Shaping a minibinder against a DUF255 domain-containing protein

Target, a bacterial DUF255 domain-containing protein: MKYIVLTLLLISSLWSVELGWSDDYEASLKVAQKENKNLYILITSSTCGWCKKFKNTTLQDKEVLKMLNEKYILVHLDRDIDDFPSWMKVKSVPRHYFVTAKGKEIFTFLGYWDSLDFKSFLGDVEEKIKQDIK

Starting binder: MSEAIKQLIAIMREALENGEELSQSKARDIVRALIRQLLAEDVEESDELVDLVDEFAERYGLN

Predicted structure:
């Protein structure tokens, strides 16, 4: 009874707040609506060297993670495995999407970027979001 | 679309057409400038622009 329930809860906690990364776009929209946040979606492939570099360098920067977690529900999708909305163009990776809780594209850009550049882009995207709300 | 964005697009297209030898760093500088200008002007990437940037990145090893 209790151990079976705890075991299932531990398995289902792969979505833990500490990790902050979902692999389910549609479920993430529902979470974004509930939390009144936008989505940041990182799209990669298993054979992408620049994707690995982004994960192992820029996404290890604690300031980058703080900026992302404060404003976004974090989603990671594999280009070759995961489901995407029909409007989302996915060819080259790594690709970055910023999307409203209603599923509307805010902005997208391609590539590996170091912490300095990525933090600068995040700031610019936040400014765009502020302008769009008005 | 502003002249700055049009000029960056022209630079990328011309480099691809002429087979220019660009360093990975210089090619990345061009893409960085485009991203910044798009954000500064609140301009979204069209499908055509996404395709151009994808082709440019593939040619110069940015993807």

The site combined a target strand bearing Phe107 and Phe109, a loop bearing Trp113, and a helix presenting Asp117, Phe121 and Asp124. The binder laid its second helix across this surface, while its third helix and tail reached target Lys89, Ser92, Arg95 and Trp50. All structures and outcomes here were computed, and binding was never measured.

1. I5A+L39I made the modelled interface deteriorate. Binder position 5, in the first helix, had no steady target contact with either side chain. On the second helix, Ile39 kept leucine's contacts with target Phe107, Asp124 and Val125 and added Lys128, so the contacts did not explain the decline.

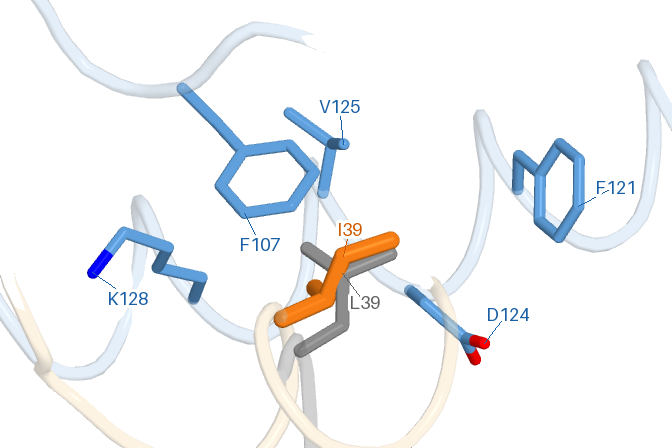
L39I near target Phe107, Asp124, Val125 and Lys128, with the old side chain gray, the new one orange and target residues blue. Here and below, any dashes link polar atoms that lie close in one sampled model; the discussion ignores those that don't recur across predictions.

2. With V53N, the modelled interface deteriorated. Val53, in the binder's third helix, had rested against target Leu110, which asparagine only grazed. A polar amide was probably a poor partner for that hydrocarbon side chain.

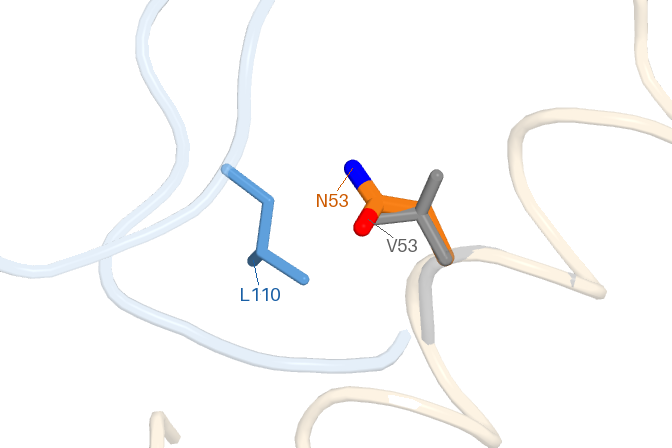
V53N beside target Leu110.

3. R32T caused a sharp deterioration of the modelled interface. From the binder's second helix, Arg32 had lain against target Trp113 and Phe121 and formed a salt bridge with Asp117. The variant could not be placed reliably; short, uncharged threonine presumably replaced neither role.

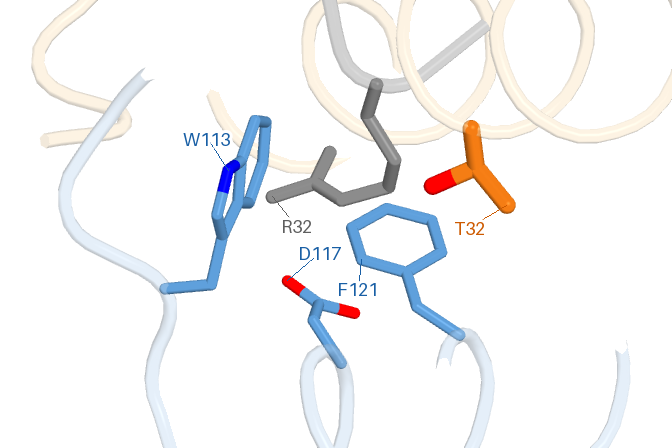
R32T with target Trp113, Asp117 and Phe121.

4. E45P improved the modelled interface and gave the current lead. This binder loop position exchanged a salt bridge with target Arg95 for packing against Phe107, and binder Leu39 now reached target Lys128. Proline's nonpolar ring may have suited the aromatic surface while stiffening the loop.

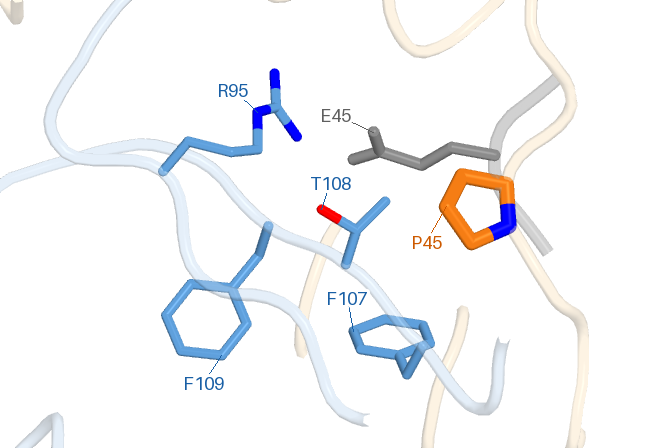
E45P near target Arg95 and Phe107.

5. Under R32F+R36Y+L62G, the modelled interface deteriorated severely. The binder lost the arginines that had engaged target Asp117 and Ser120, along with a tail leucine that had skimmed target Trp50. No dependable pose emerged, and the mutations' effects could not be separated.

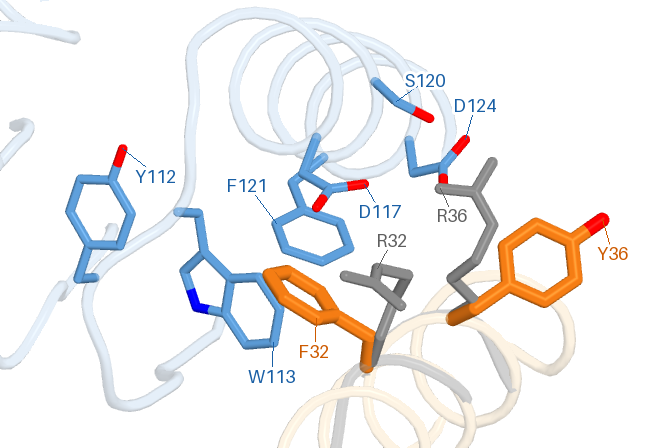
R32F+R36Y, laid onto the earlier design's pose, near target Trp113, Asp117 and Ser120.

6. R28G+P45K+V50L led the modelled interface to deteriorate. Glycine removed most of the packing between binder position 28 and target Trp113, and may have loosened the second helix. Binder Lys45 still met target Phe107 and gained a salt bridge to Glu105, while binder Leu50 stayed against target Lys89.

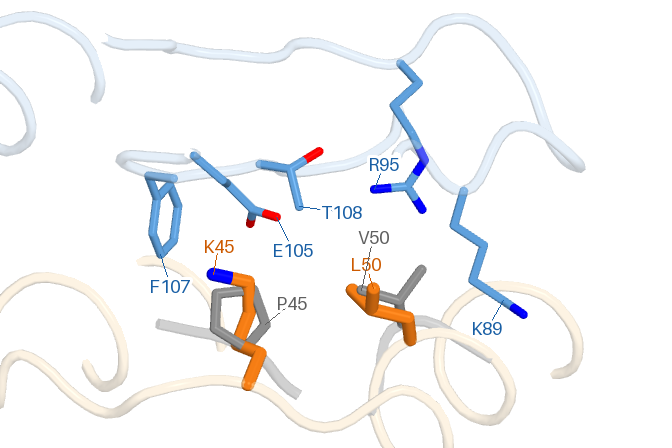
P45K+V50L with target Lys89, Glu105 and Phe107.

7. After R32Q, the modelled interface deteriorated greatly. Glutamine still touched target Trp113, but lost Phe121 and offered Asp117 a hydrogen bond in place of a salt bridge. This single mutation suggested that arginine's reach, its charge or both mattered.

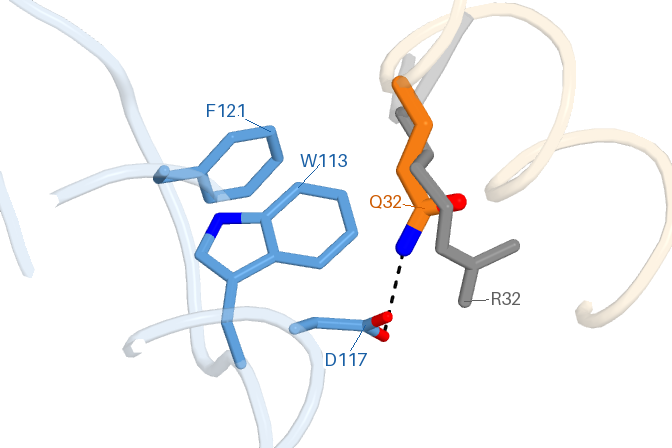
R32Q among target Trp113, Asp117 and Phe121.

8. L39T+P45E brought a large deterioration in the modelled interface. The binder's smaller, more polar Thr39 no longer reached target Val125 or Lys128. Its restored Glu45 left target Phe107 for Thr108 and sat near Glu105, where like charges may have repelled.

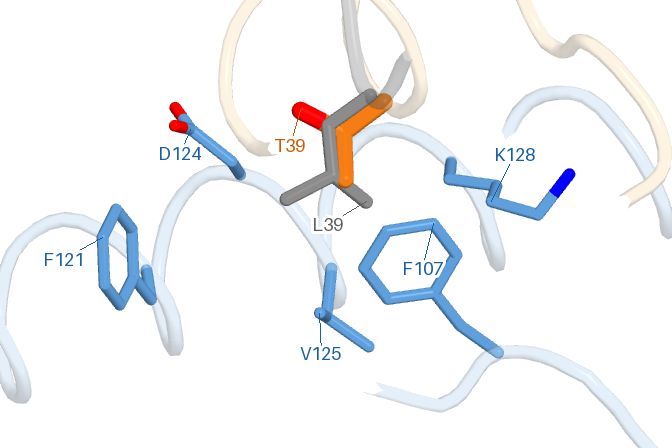
L39T near target Phe107, Asp124, Val125 and Lys128.

9. With V53K+L62V, the modelled interface deteriorated heavily. In the current lead, binder Val53 only brushed target Leu110, as binder Leu62 did target Trp50, Gly111 and Tyr112. A charge near Leu110 may have been costly, but the variant's placement was too uncertain to tell.

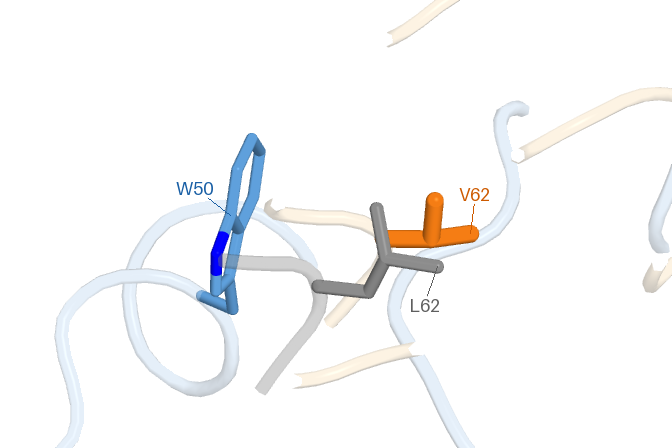
L62V beside target Trp50.

10. R32K+L38V+L39I made the modelled interface deteriorate markedly. On the binder's second helix, Lys32 preserved arginine's contacts, salt bridge included, and Val38 remained on target Phe107. Binder Ile39 lost target Val125 and Lys128. Poorer packing was a possible cause, although isoleucine had kept those contacts in trial 1.

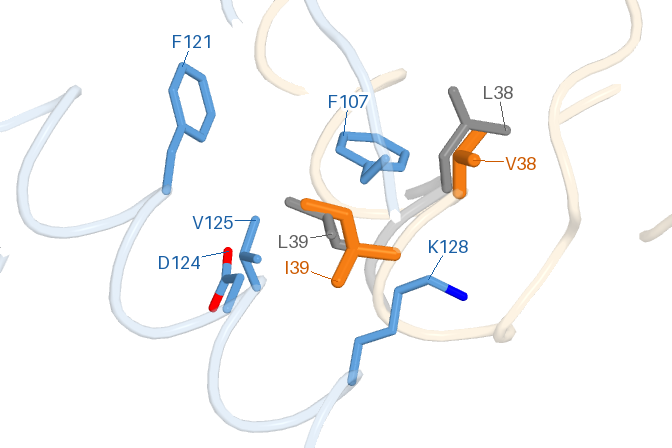
L38V+L39I with target Phe107, Val125 and Lys128.

11. Q24S+I35L+N63Q produced a steep deterioration of the modelled interface, leaving no trustworthy pose. Binder Ile35 had nestled among target Phe107, Phe109, Trp113 and Phe121, where even an isomer might fit badly. However, binder Gln24 and Asn63 had met target Trp50 and Ser92, respectively, so the cause remained open.

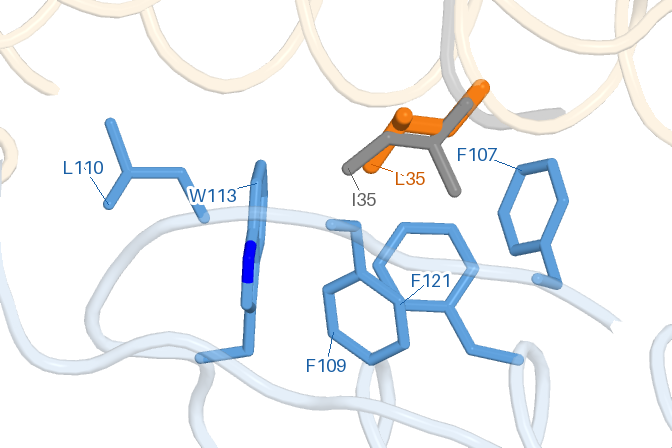
I35L among target Phe107, Phe109, Trp113 and Phe121.

12. Following R36Y+L62D, the modelled interface deteriorated strongly. Binder Tyr36 kept the hydrogen bond to target Ser120 and leaned on Phe121, while binder Asp62 made a backbone hydrogen bond with target Trp50. Elsewhere, binder Arg32 lost target Phe121, perhaps crowded out by tyrosine, and binder Asn63 lost its hydrogen bond to target Ser92.

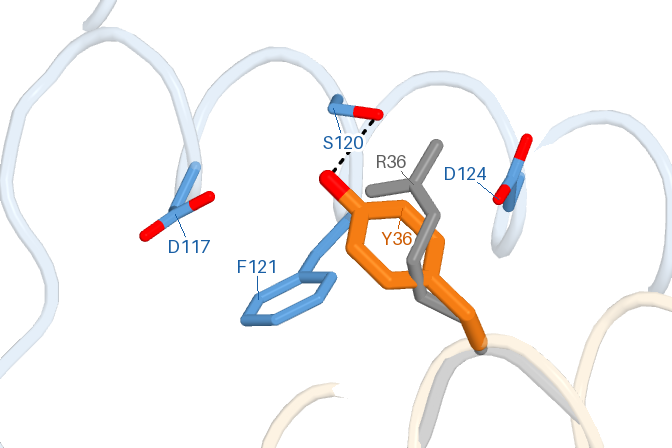
R36Y near target Ser120, Phe121 and Asp124.

13. With R36K+E44I, the modelled interface improved, and both mutations joined E45P in the current lead. Binder Lys36 retained the hydrogen bond to target Ser120, adding contact with Phe121 and a salt bridge to Asp124. In the binder's loop, Ile44 settled against target Glu105 and Ile106, replacing a carboxylate that had lain near Asp132. Either the new charge pair or the nonpolar loop residue could have helped.

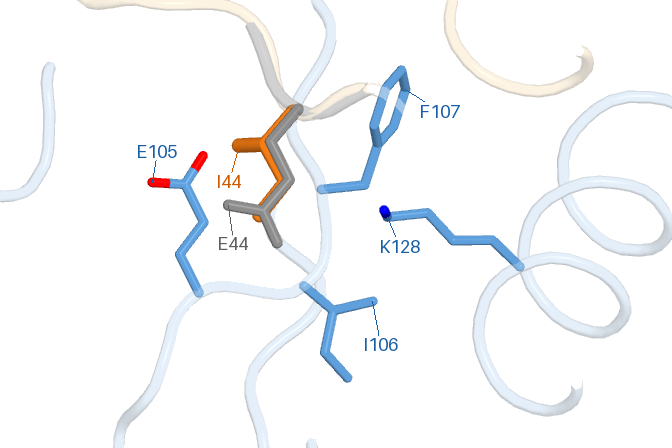
E44I beside target Glu105 and Ile106.

14. V31F+L62F caused the modelled interface to deteriorate substantially. On the binder's second helix, Phe31 kept target Trp113 and added Leu110, while the tail's Phe62 lay against target Trp50. Binder Leu39 slipped off target Lys128. The bulky rings may have shifted the fit, but the contacts did not account for so large a decline.

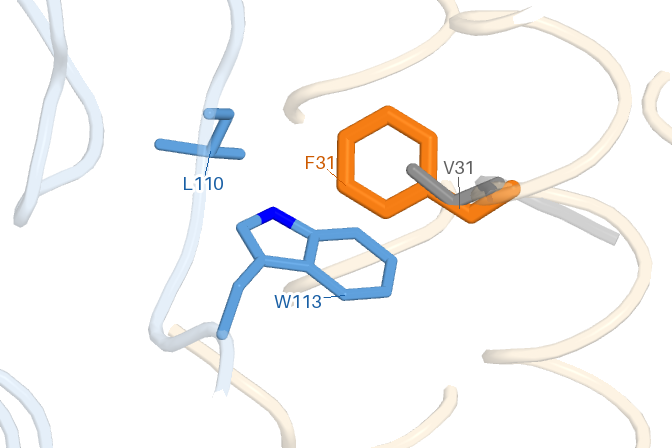
V31F with target Leu110 and Trp113.

15. Under R28L+R32Y+D54G, the modelled interface deteriorated. The mutations removed, respectively, a hydrogen bond to the backbone of target Tyr112 and salt bridges to target Asp117 and Arg95. Binder Leu28 and Tyr32 still covered target Trp113, and the tyrosine also met Phe121. That packing may have softened the loss, though similar contacts had not rescued trial 10.

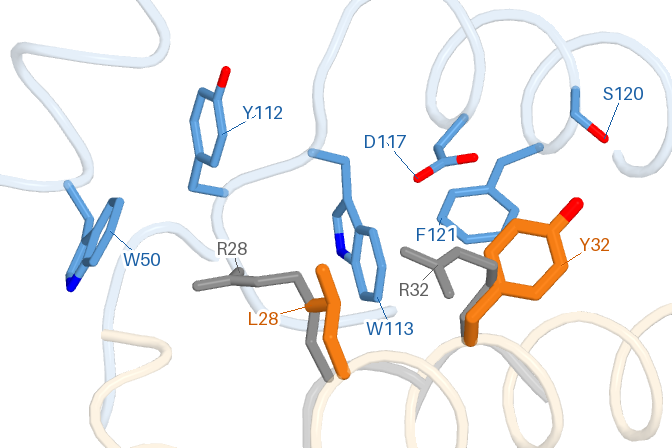
R28L+R32Y near target Tyr112, Trp113, Asp117 and Phe121.

16. V43I+D51E+N63V improved the modelled interface and was carried forward. At the binder's tip, Val63 traded a hydrogen bond to target Ser92 for packing against Ser92, Val93 and Leu110, and binder Glu58 took over hydrogen bonding to that serine. Binder Ile43 remained a peripheral loop residue, while Glu51, in the third helix, lost the salt bridge to target Lys89. The new nonpolar packing was a plausible cause, but it was not tested alone.

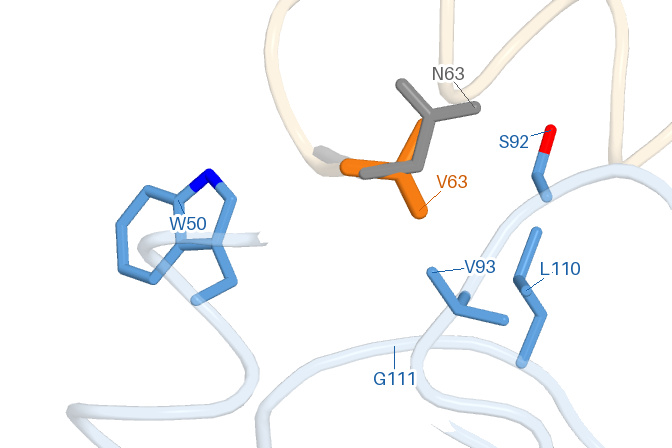
N63V with target Ser92, Val93 and Leu110.

The best design overall carried R36K+V43I+E44I+P45's parent mutation E45P+D51E+N63V, and its modelled interface was both confidently predicted and greatly improved over the start.

Final binder: MSEAIKQLIAIMREALENGEELSQSKARDIVRALIKQLLAEDIIPSDELVELVDEFAERYGLV

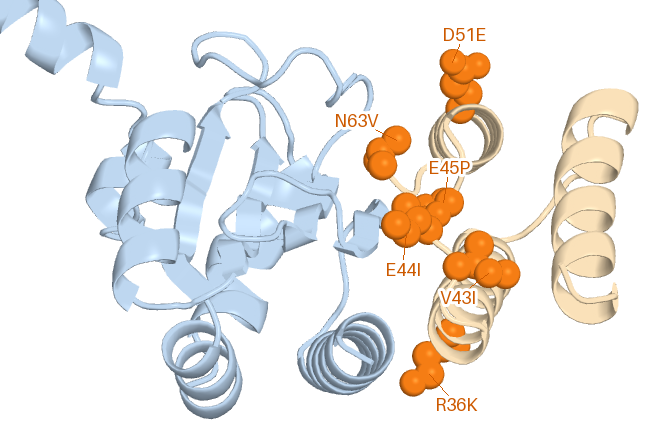
The final complex, with the target pale blue, the binder pale orange and side chains that differ from the start as orange spheres.

The predictions favored a binder helix that laid aliphatic Val31, Ile35, Leu38 and Leu39 across the target's aromatic patch of Phe107, Phe109, Trp113 and Phe121. Long, positive side chains bordered this core: binder Arg28 at the backbone of target Tyr112, binder Arg32 at target Asp117, and binder Lys36 at target Asp124. Single mutations supported Arg32, Pro45 and nonpolar Val53 on the binder, whereas support for Lys36 and for nonpolar Ile44 and Val63 at the edges came only from combinations.

The predictions disfavored shorter, neutral residues at binder position 32 and polar ones at 53. Within combinations, they also disfavored beta-branched residues at 39, aromatic rings at 31, 36 and 62, and glycine in the contacting helices. Extra contacts alone did not ensure better predicted binding.